The target was a bacterial phosphoribosylglycinamide formyltransferase: MPHPVMFDDADPVLARVRTIALGLPEATEKIAHGRPTFRCGKMFAVYGGSRRGQTATVLPTALLLIPDPAERAALEQDTRFFVPAYLGAYGWLALELSADCDWAEVAELLDASFRQVAPARAITRLPE

The starting binder was an antibody Fv: VH: EVTLKESGPALVKPTQTLTLTCTFSGFSLTTILIGVGWIRQPPGKALEWLANIYWADSKYYNPSLKNRLTISKDTSKNQVVLTMTNMDPVDTATYYCAREDDYDFDVWGQGTMVTVSS VL: DIQMTQSPSSLSASVGDRVTITCLASEDIQHFLAWYQQKPGKAPKLLIYAAIILQSGVPSRFSGSGSGTDYTLTISSLQPEDFATYYCQQHEDDPLTFGGGTKVEIK

Backbone model:
């Protein structure tokens, strides 16, 4: 067993994230460090995390992802986004989610993150 | 200031049970994401992870030793206890306890040498 | 279990040399890797976590790099106090596993 469970498997926000992330070509889920991680070989999203410098304050509905390099500067200035503990060192950003968040935006963020790690064959199966 | 200190017997006979206590200060094992782990090192050899216990009382053991290890905590005393049964001379090592903070062992105790011999 | 293969097992270098230590994981560990320094008779000390982040108080001549299965610790200009054994450790999956160590000796 890799780590204490840090999420509720019945969480409806997680259910929406799973639907979007696992709809991407060849995407899989693995629980790591007690959190759902979404992968195409390599990780492109994690559900749950903490802000850098505030690790004791767990944000169970945060979505951690790799921003599109072209959008990074804009996302870093957007107050809804924050630098997560640990993965922030690799340029990951995070967004707290709720049931009423902009799910079209979340889908775009997940698509952009997926494109940073997925092999060319999987990317060609995505819409433009 | 975070410190950890291992205590227990320096000498154990083969087949006996080893009990080690980690007494720590400067943090609480009730803080989320905090754990305490045990790692050993035979003389001149590499480090080997033994077990972890976390703030939520979840426990994880090295599978190669799982049937010999028990880990527990007493948060009111700031202590973690490791018990290892059926000791053998190959278990001779320095035993360390260390704090795990956000996935890494960031502060270690000084270690205690345990020799297993008749 | 994820095996960590560390190389070289030992090396000798002169003060001022650039030293590189390699750690290979048997599976992708997604940057969940730490480096520890252990001086003789002392407990290990965390140097680098998340493969690339220096622990507070660690000199900037130390750096970490790598991804996937291949990770590297570099000492850009070796100093006499860097005589030690270095260990990598993965925490992507249980059991937590360490490399076999690299002993660095100063010529």
């Amino acid at each position: 067993m890799p780590h204490p469970v840090m999420f509720d498997d019945a969480d409806p926000v997680l259910a929406r994230v799973r639907t979007i992330a696992l709809g991407l070509p060849e995407a899989t889920e693995k629980i790591a460090h007690g959190r759902p991680t979404f992968r195409c070989g390599k990780m492109f999203a994690v559900y749950g995390g903490s802000r850098r410098g505030q690790t004791a304050t767990v944000l169970p509905t945060a979505l951690l992802l790799i921003p599109d390099p072209a959008e990074r500067a804009a996302l870093e200035q957007d107050t809804r986004f924050f630098v997560p503990a640990y993965l922030g060192a690799y340029g990951w950003l995070a967004l707290e989610l709720s049931a009423d968040c902009d799910w079209a935006e979340v889908a775009e963020l997940l698509d952009a993150s997926f494109r940073q790690v997925a092999p060319a064959r999987a990317i060609t199966r995505l819409p433009e | 200031e975070v410190t950890l200190k291992e205590s227990g017997p320096a000498l154990v006979k083969p087949t006996q049970t080893l009990t080690l206590t980690c007494t720590f200060s400067g943090f609480s094992l009730t803080t989320i994401l905090i754990g305490v782990g045990w790692i050993r090192q035979p003389p001149g050899k590499a480090l080997e992870w033994l077990a972890n216990i976390y703030w939520a009382d979840s426990k994880y053991y090295n599978p190669s030793l799982k049937n010999r290890l028990t880990i527990s905590k007493d948060t009111s005393k700031n202590q973690v206890v490791l018990t290892m049964t059926n000791m053998d001379p190959v278990d001779t090592a320095t035993y360390y306890c260390a704090r795990e903070d956000d996935y890494d062992f960031d502060v270690w105790g000084q270690g205690t040498m345990v020799t297993v011999s008749s | 279990d994820i095996q960590m293969t560390q190389s070289p097992s030992s090396l000798s270098a002169s003060v001022g040399d650039r030293v590189t230590i390699t750690c290979l994981a048997s599976e992708d560990i997604q940057h969940f890797l730490a480096w520890y320094q252990q001086k003789p008779g002392k407990a290990p000390k965390l140097l680098i976590y998340a493969a690339i982040i220096l622990q507070s108080g660690v000199p900037s001549r130390f750096s970490g790099s790598g991804s996937g299965t291949d990770y590297t610790l570099t000492i850009s200009s070796l100093q006499p106090e860097d005589f030690a054994t270095y260990y990598c450790q993965q925490h992507e999956d249980d059991p937590l596993t360490f490399g076999g160590g690299t002993k660095v000796e100063i010529k």

The site combined the target's N-terminal stretch, M1 to M6, with a largely basic surface around K30, H33, R35, R39 and K42, flanked by T55 to V58 and a patch formed by Y86, A89 and Y90. The heavy chain (HC) mainly covered the N-terminal stretch, while the light chain (LC) took most of the basic surface and the tyrosines. Binder residues carry HC or LC throughout, unprefixed residues are the target's, and numbering is sequential along each chain. All structures and binding effects were computed, with none tested at the bench. Each candidate was built on the best design so far, its parent.

The predicted affinity conferred by LC H91→D, in CDR-L3, far exceeded that of the starting design. The histidine had hydrogen-bonded to H33 and Y86 and leaned against Y86. Aspartate gave up those contacts, kept the backbone hydrogen bond to H33 and settled against that residue. Elsewhere, LC D28 gained a salt bridge to K42 and LC L96 reached M1, though CDR-H2 lost some packing. The histidine may have been too bulky here, whatever bonds it made. This candidate became the parent.

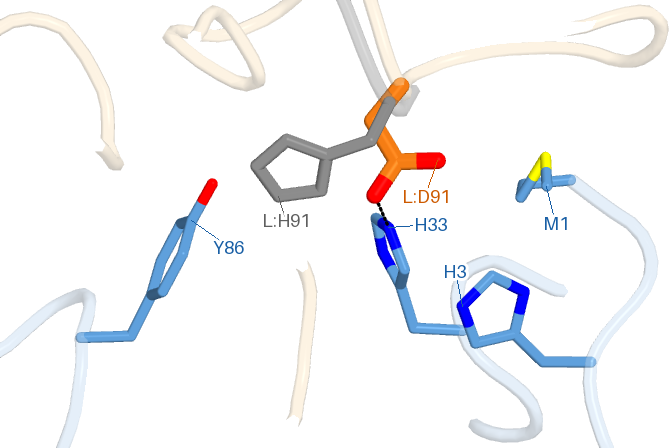
LC H91→D beside M1, H3, H33 and Y86, with the old side chain gray, the new one orange and target residues blue. Only one of the repeated predictions is pictured each time, with dashes for its possible hydrogen bonds; the text follows the consensus of the predictions, so the two can differ.

When it came to LC E92→D, next door, predicted binding got worse. Both acids formed salt bridges with K30 and R39, but the parent's backbone hydrogen bond from this position to M1 disappeared, as did the contact of LC L96 with M1. Reaching the same charges with a shorter side chain probably pulled the loop away from the N-terminus.

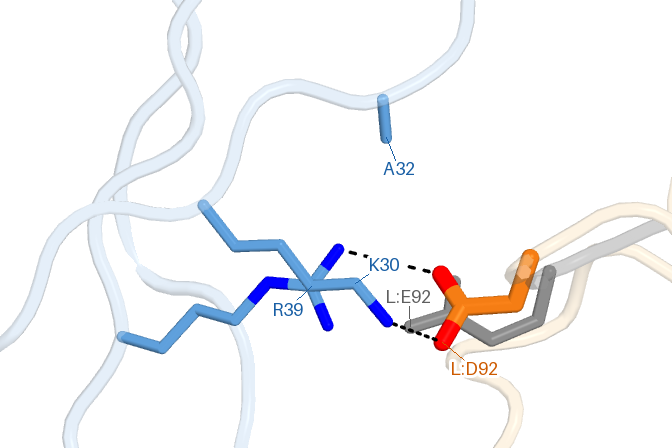
LC E92→D with target residues K30, A32 and R39.

LC D93→Q was a large step back from the parent in modeled binding. This CDR-L3 aspartate had paired with K30, a salt bridge that neutral glutamine cannot make. The candidate could not be placed reliably on the target, so the lost charge was only a plausible explanation.

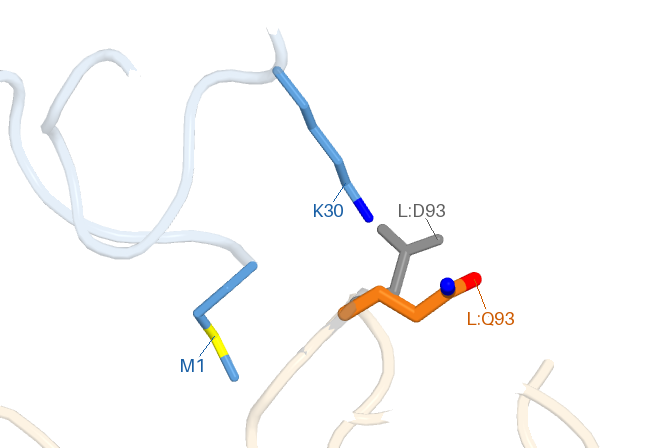
LC D93→Q shown with M1 and K30.

Against the parent, LC Q30→W in CDR-L1 was computed to bind far worse. The glutamine had lain along K42 and M43 and hydrogen-bonded to the backbone of G41 and M43. No trustworthy binding geometry emerged for tryptophan, but a bulky indole would be unlikely to reproduce the bonds of a slender amide.

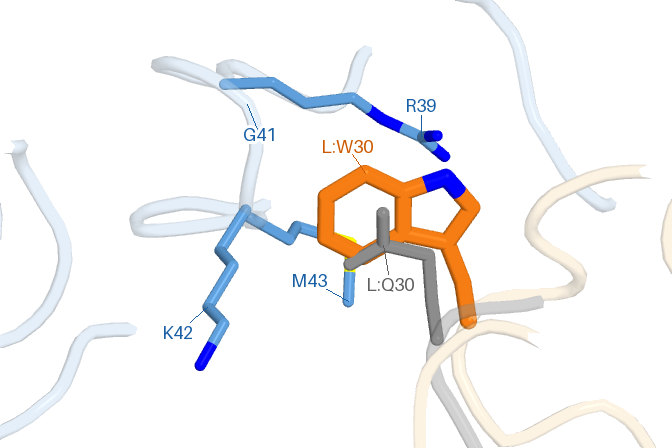
LC Q30→W alongside R39, G41, K42 and M43.

With HC Y54→W, in CDR-H2, the expected affinity rose far above the parent's. Tyrosine had touched only P4, whereas tryptophan spread across M1, H3 and P4 and hydrogen-bonded to the backbone of P2. Around it, HC N52 also bonded to the P2 backbone, HC W49 packed against P2, and HC S58 regained P4. The larger ring, with its NH donor, seemed to seat the whole N-terminal stretch. The substitution was carried forward.

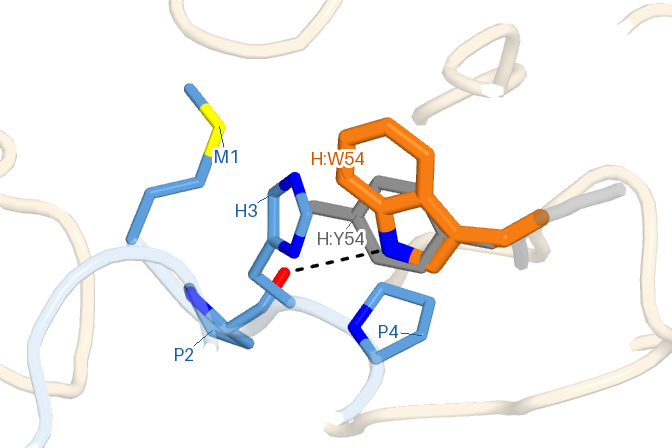
HC Y54→W with target residues M1 to P4.

As for HC Y60→I together with LC L96→W, modeled binding got much worse. In CDR-H2, HC Y60 had covered P2, H3 and P4 and hydrogen-bonded to the H3 backbone; isoleucine retained only P2. In CDR-L3, the new tryptophan met H33 where leucine had met M1. Both HC hydrogen bonds to the P2 backbone vanished too. The hold on the N-terminus had apparently loosened, although this pair alone could not apportion the blame.

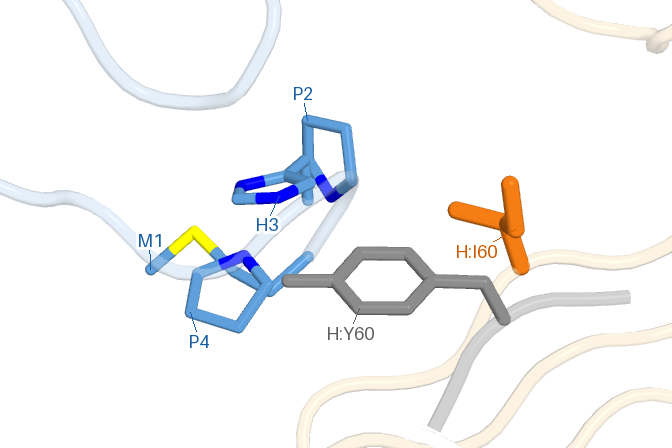
HC Y60→I beside M1, P2, H3 and P4.

The pairing of HC A56→N with LC D91→T was a predicted improvement on the parent. The CDR-H2 alanine had made no lasting contact, and asparagine reached P4. Threonine preserved the backbone hydrogen bond to H33 but relinquished the aspartate's contacts with M1, whose backbone bonded to LC E92 instead. Either substitution might have supplied the gain, though a negative charge at LC 91 was evidently dispensable. Both went into the new parent.

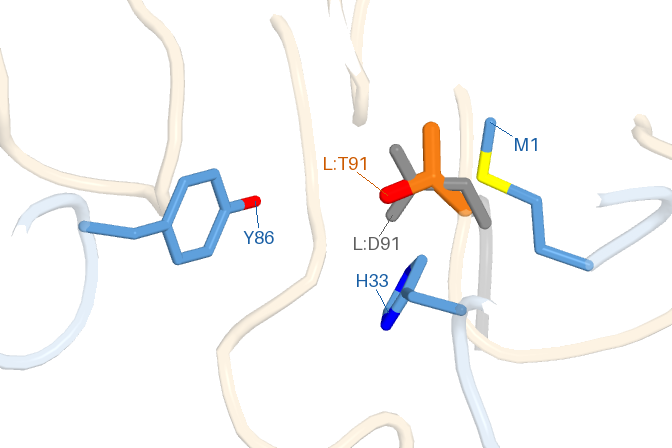
LC D91→T with M1, H33 and Y86.

Compared with that parent, HC D102→S in CDR-H3 was predicted to bind worse. The aspartate had formed a salt bridge with R35 and hydrogen-bonded to H3 through both backbone and side chain. Serine merely grazed M1, and neighboring HC Y103 lost its hydrogen bond to R35. A small, neutral hydroxyl was presumably no replacement for the carboxylate in this polar network.

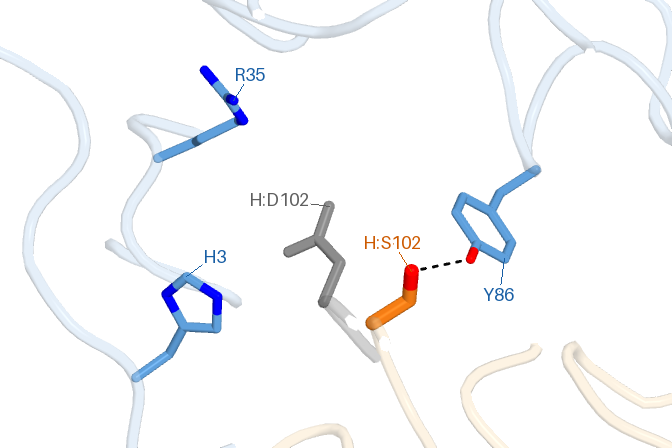
HC D102→S shown with H3, R35 and Y86.

The computed affinity with HC W55→I trailed that of the parent. This CDR-H2 tryptophan had rested on P4 and M6, while isoleucine found no consistent partner. HC W54 also lost M1, and HC N56 lost P4. Hydrophobicity alone seemed insufficient without the reach of the indole.

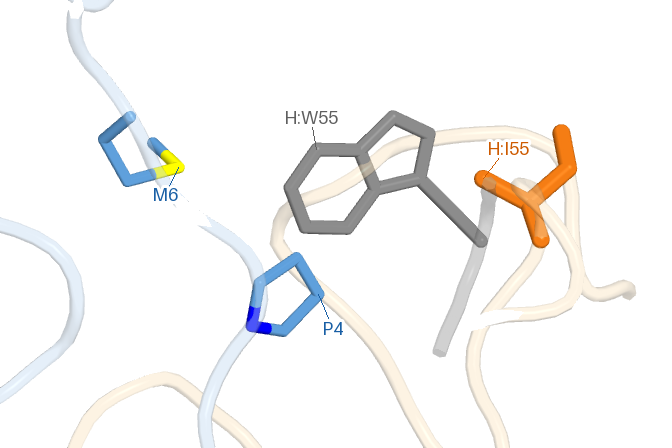
HC W55→I next to P4 and M6.

When HC Y60→I was made by itself, predicted binding fell sharply. Isoleucine again touched only P2, forfeiting the packing against H3 and P4 and the hydrogen bond to the H3 backbone, while HC W49 and HC N52 came away from P2. This substitution was therefore enough to cause a large loss without LC L96→W, whose own effect remained unknown.

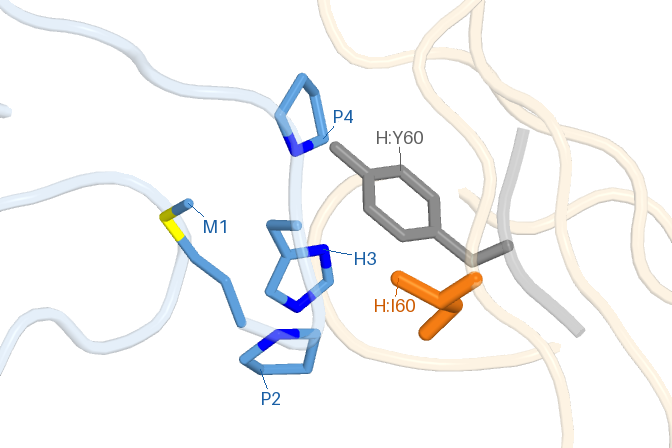
HC Y60→I with the target's M1 to P4.

HC Y60→L also marked a large regression from the parent in expected binding. Leucine reached only P2, and both HC N52 and HC W54 lost their hydrogen bonds to its backbone. Since moving the branch point rescued nothing, the likelier problem was the absence of the tyrosine's ring and hydroxyl.

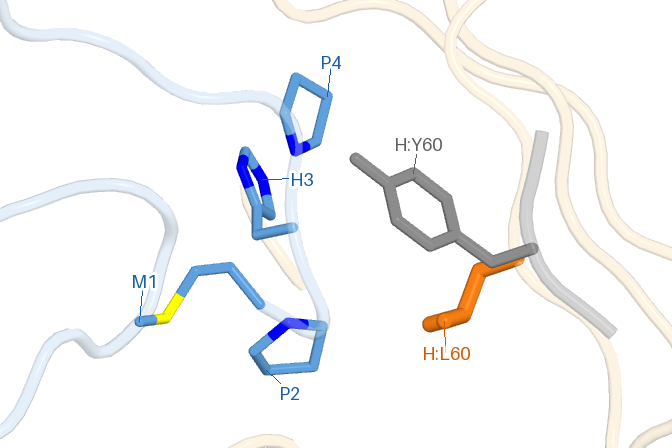
HC Y60→L alongside M1, P2, H3 and P4.

Set against the parent, HC D102→E with LC Q30→I was modeled as a far weaker binder. Glutamate kept the charge but only rested against H3, without the hydrogen bonds or the R35 salt bridge. Isoleucine kept contact with M43 but lost R39, K42 and the glutamine's bonds to the target backbone. The salt bridge from LC D28 to K42 went as well. Two polar networks were disturbed at once, and either could have driven the decline.

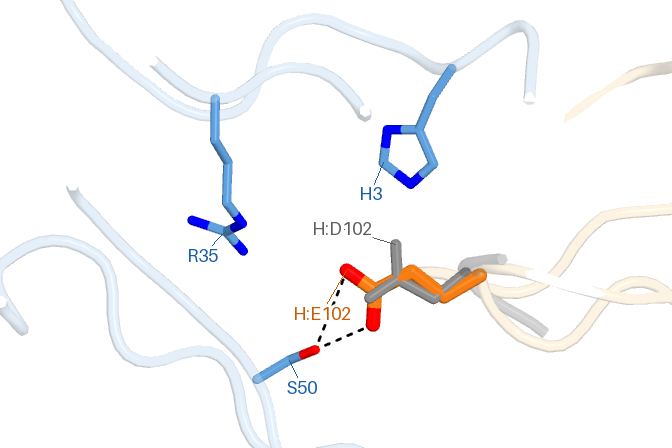
HC D102→E with H3, R35 and S50.

The predicted affinity conferred by HC L33→G and LC D93→E lagged far behind the parent's. The CDR-H1 leucine had packed against M6 and V58, and glycine held neither; adjacent HC I32 also lost V58. In CDR-L3, glutamate maintained the salt bridge to K30. The contacts pointed toward lost hydrophobic packing, perhaps with a more flexible loop, but neither substitution was tried separately.

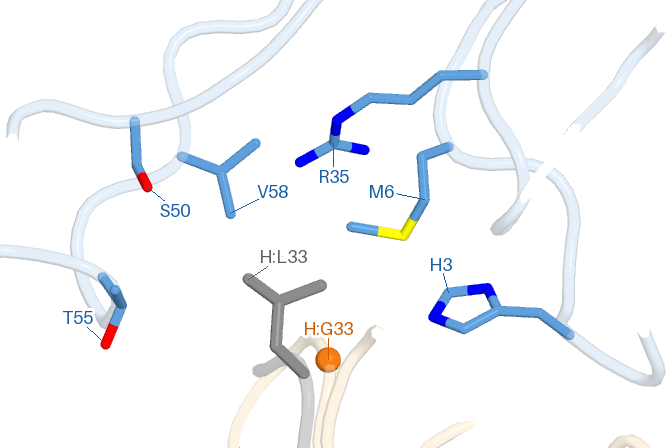
HC L33→G with target residues including M6, T55 and V58.

In the case of HC Y60→V plus HC D102→W, computed binding got far worse. Valine touched only M1, abandoning the tyrosine's hold on P2 through P4. Tryptophan made broad contact with H3, P4, M6 and H33 and hydrogen-bonded to the H33 backbone, but the salt bridge to R35 was gone. The added surface apparently could not repay the specific interactions lost across the two positions.

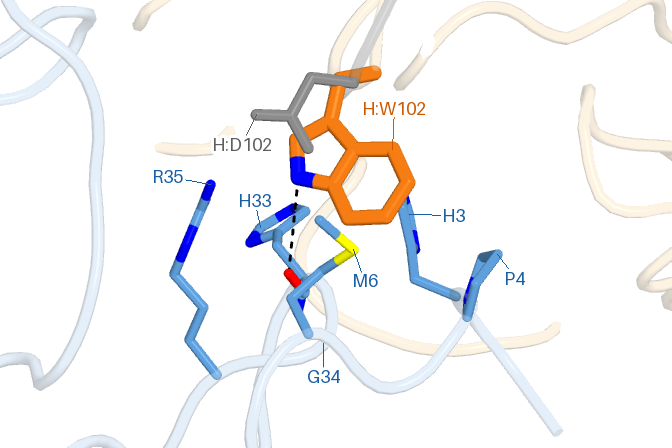
HC D102→W among H3, P4, M6, H33, G34 and R35.

HC Y103→V, in CDR-H3, brought essentially no change from the parent in predicted binding. Valine still packed against H33 and Y86, though it could not hydrogen-bond to R35. Y86 exchanged contacts with LC F32 and LC A50 for one with LC I53. A smaller hydrophobic residue seemed adequate here, but the parent was retained.

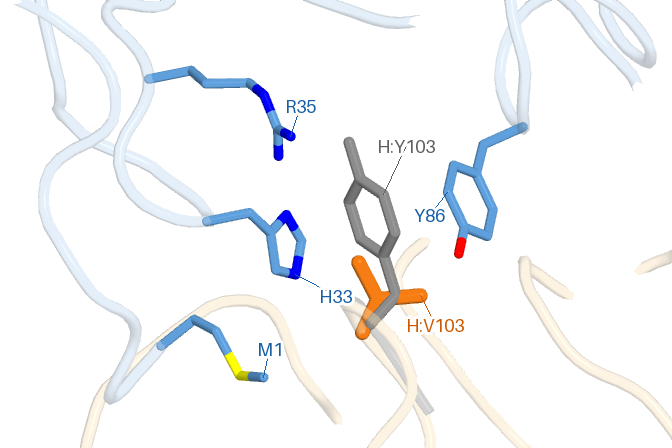
HC Y103→V shown with M1, H33, R35 and Y86.

Relative to the parent, the framework substitution LC Y49→I was expected to bind about equally well. Isoleucine lay against Y86 just as tyrosine had, while LC D94 gained M1 and LC Q30 lost R39. This contact did not appear to require an aromatic ring, and the parent again stayed in place.

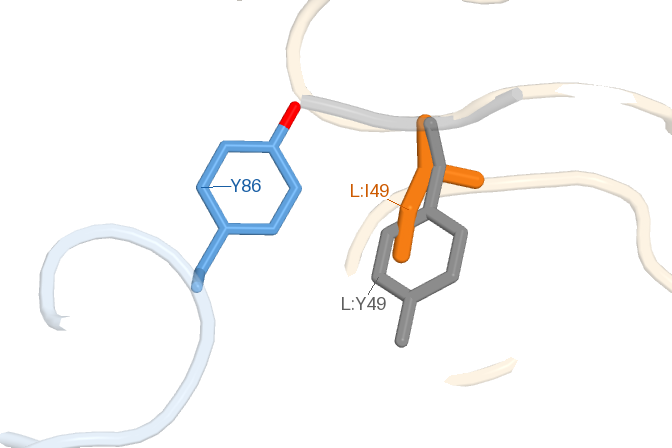
LC Y49→I beside the target's Y86.

The modeled affinity with HC D101→P and LC D94→F fell far short of the parent's. In CDR-H3, aspartate had only brushed T55, and proline only brushed Y86. In CDR-L3, phenylalanine touched P2 as aspartate had. HC W54 lost M1 and HC Y103 lost its bond to R35, but these modest changes did not explain so large a drop. Backbone strain from proline, or removing two acids near a basic surface, might have contributed.

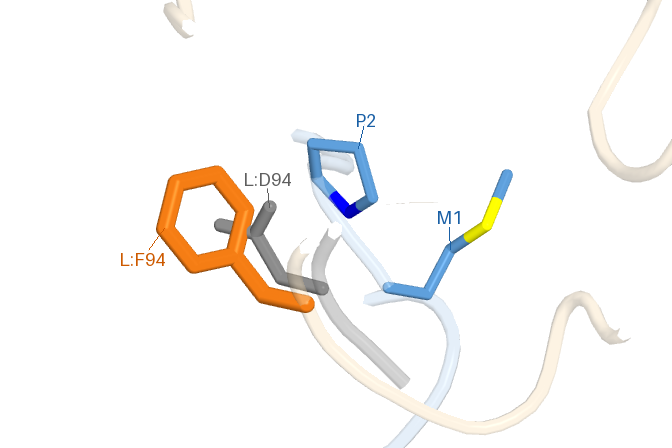
LC D94→F with M1 and P2.

The best design overall carried HC Y54→W, HC A56→N and LC H91→T. Its interface was modeled with confidence, and it was predicted to bind far better than the start.

Its sequence was: VH: EVTLKESGPALVKPTQTLTLTCTFSGFSLTTILIGVGWIRQPPGKALEWLANIWWNDSKYYNPSLKNRLTISKDTSKNQVVLTMTNMDPVDTATYYCAREDDYDFDVWGQGTMVTVSS VL: DIQMTQSPSSLSASVGDRVTITCLASEDIQHFLAWYQQKPGKAPKLLIYAAIILQSGVPSRFSGSGSGTDYTLTISSLQPEDFATYYCQQTEDDPLTFGGGTKVEIK

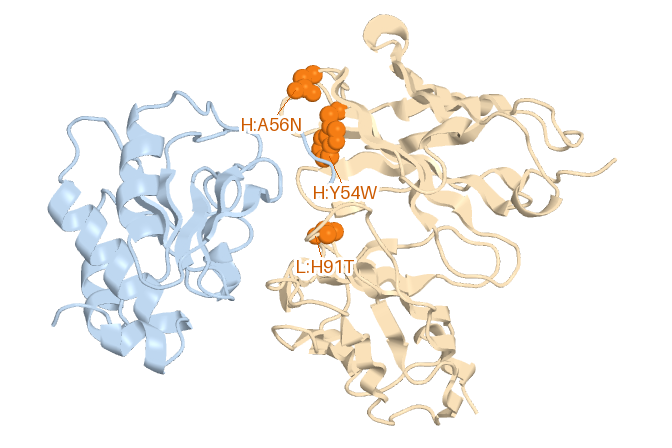
The whole final complex, with the target pale blue, the binder pale orange and side chains that differ from the start as orange spheres.

Taken together, the predictions favored a binder that gripped the target's N-terminal stretch with large aromatics and hydrogen-bonded to its backbone. That meant tryptophan at HC 54 and HC 55 and tyrosine at HC 60, probably supported by a hydrophobic side chain at HC 33 against M6 and V58. On the basic surface they favored well-placed acids: aspartate at HC 102 for H3 and R35, glutamate at LC 92 for K30 and R39, and aspartate at LC 93 for K30. Glutamine suited LC 30, where it bonded to the backbone of G41 and M43. LC 91 did better with a small polar residue than with histidine, the best version being threonine accompanied by asparagine at HC 56.

HC 103 and LC 49 each accepted a smaller hydrophobic residue without predicted gain or loss. The changes to avoid were aliphatic replacements at HC 55 or HC 60, shortening LC E92, neutralizing LC D93 or HC D102, and placing a bulky ring at LC 30.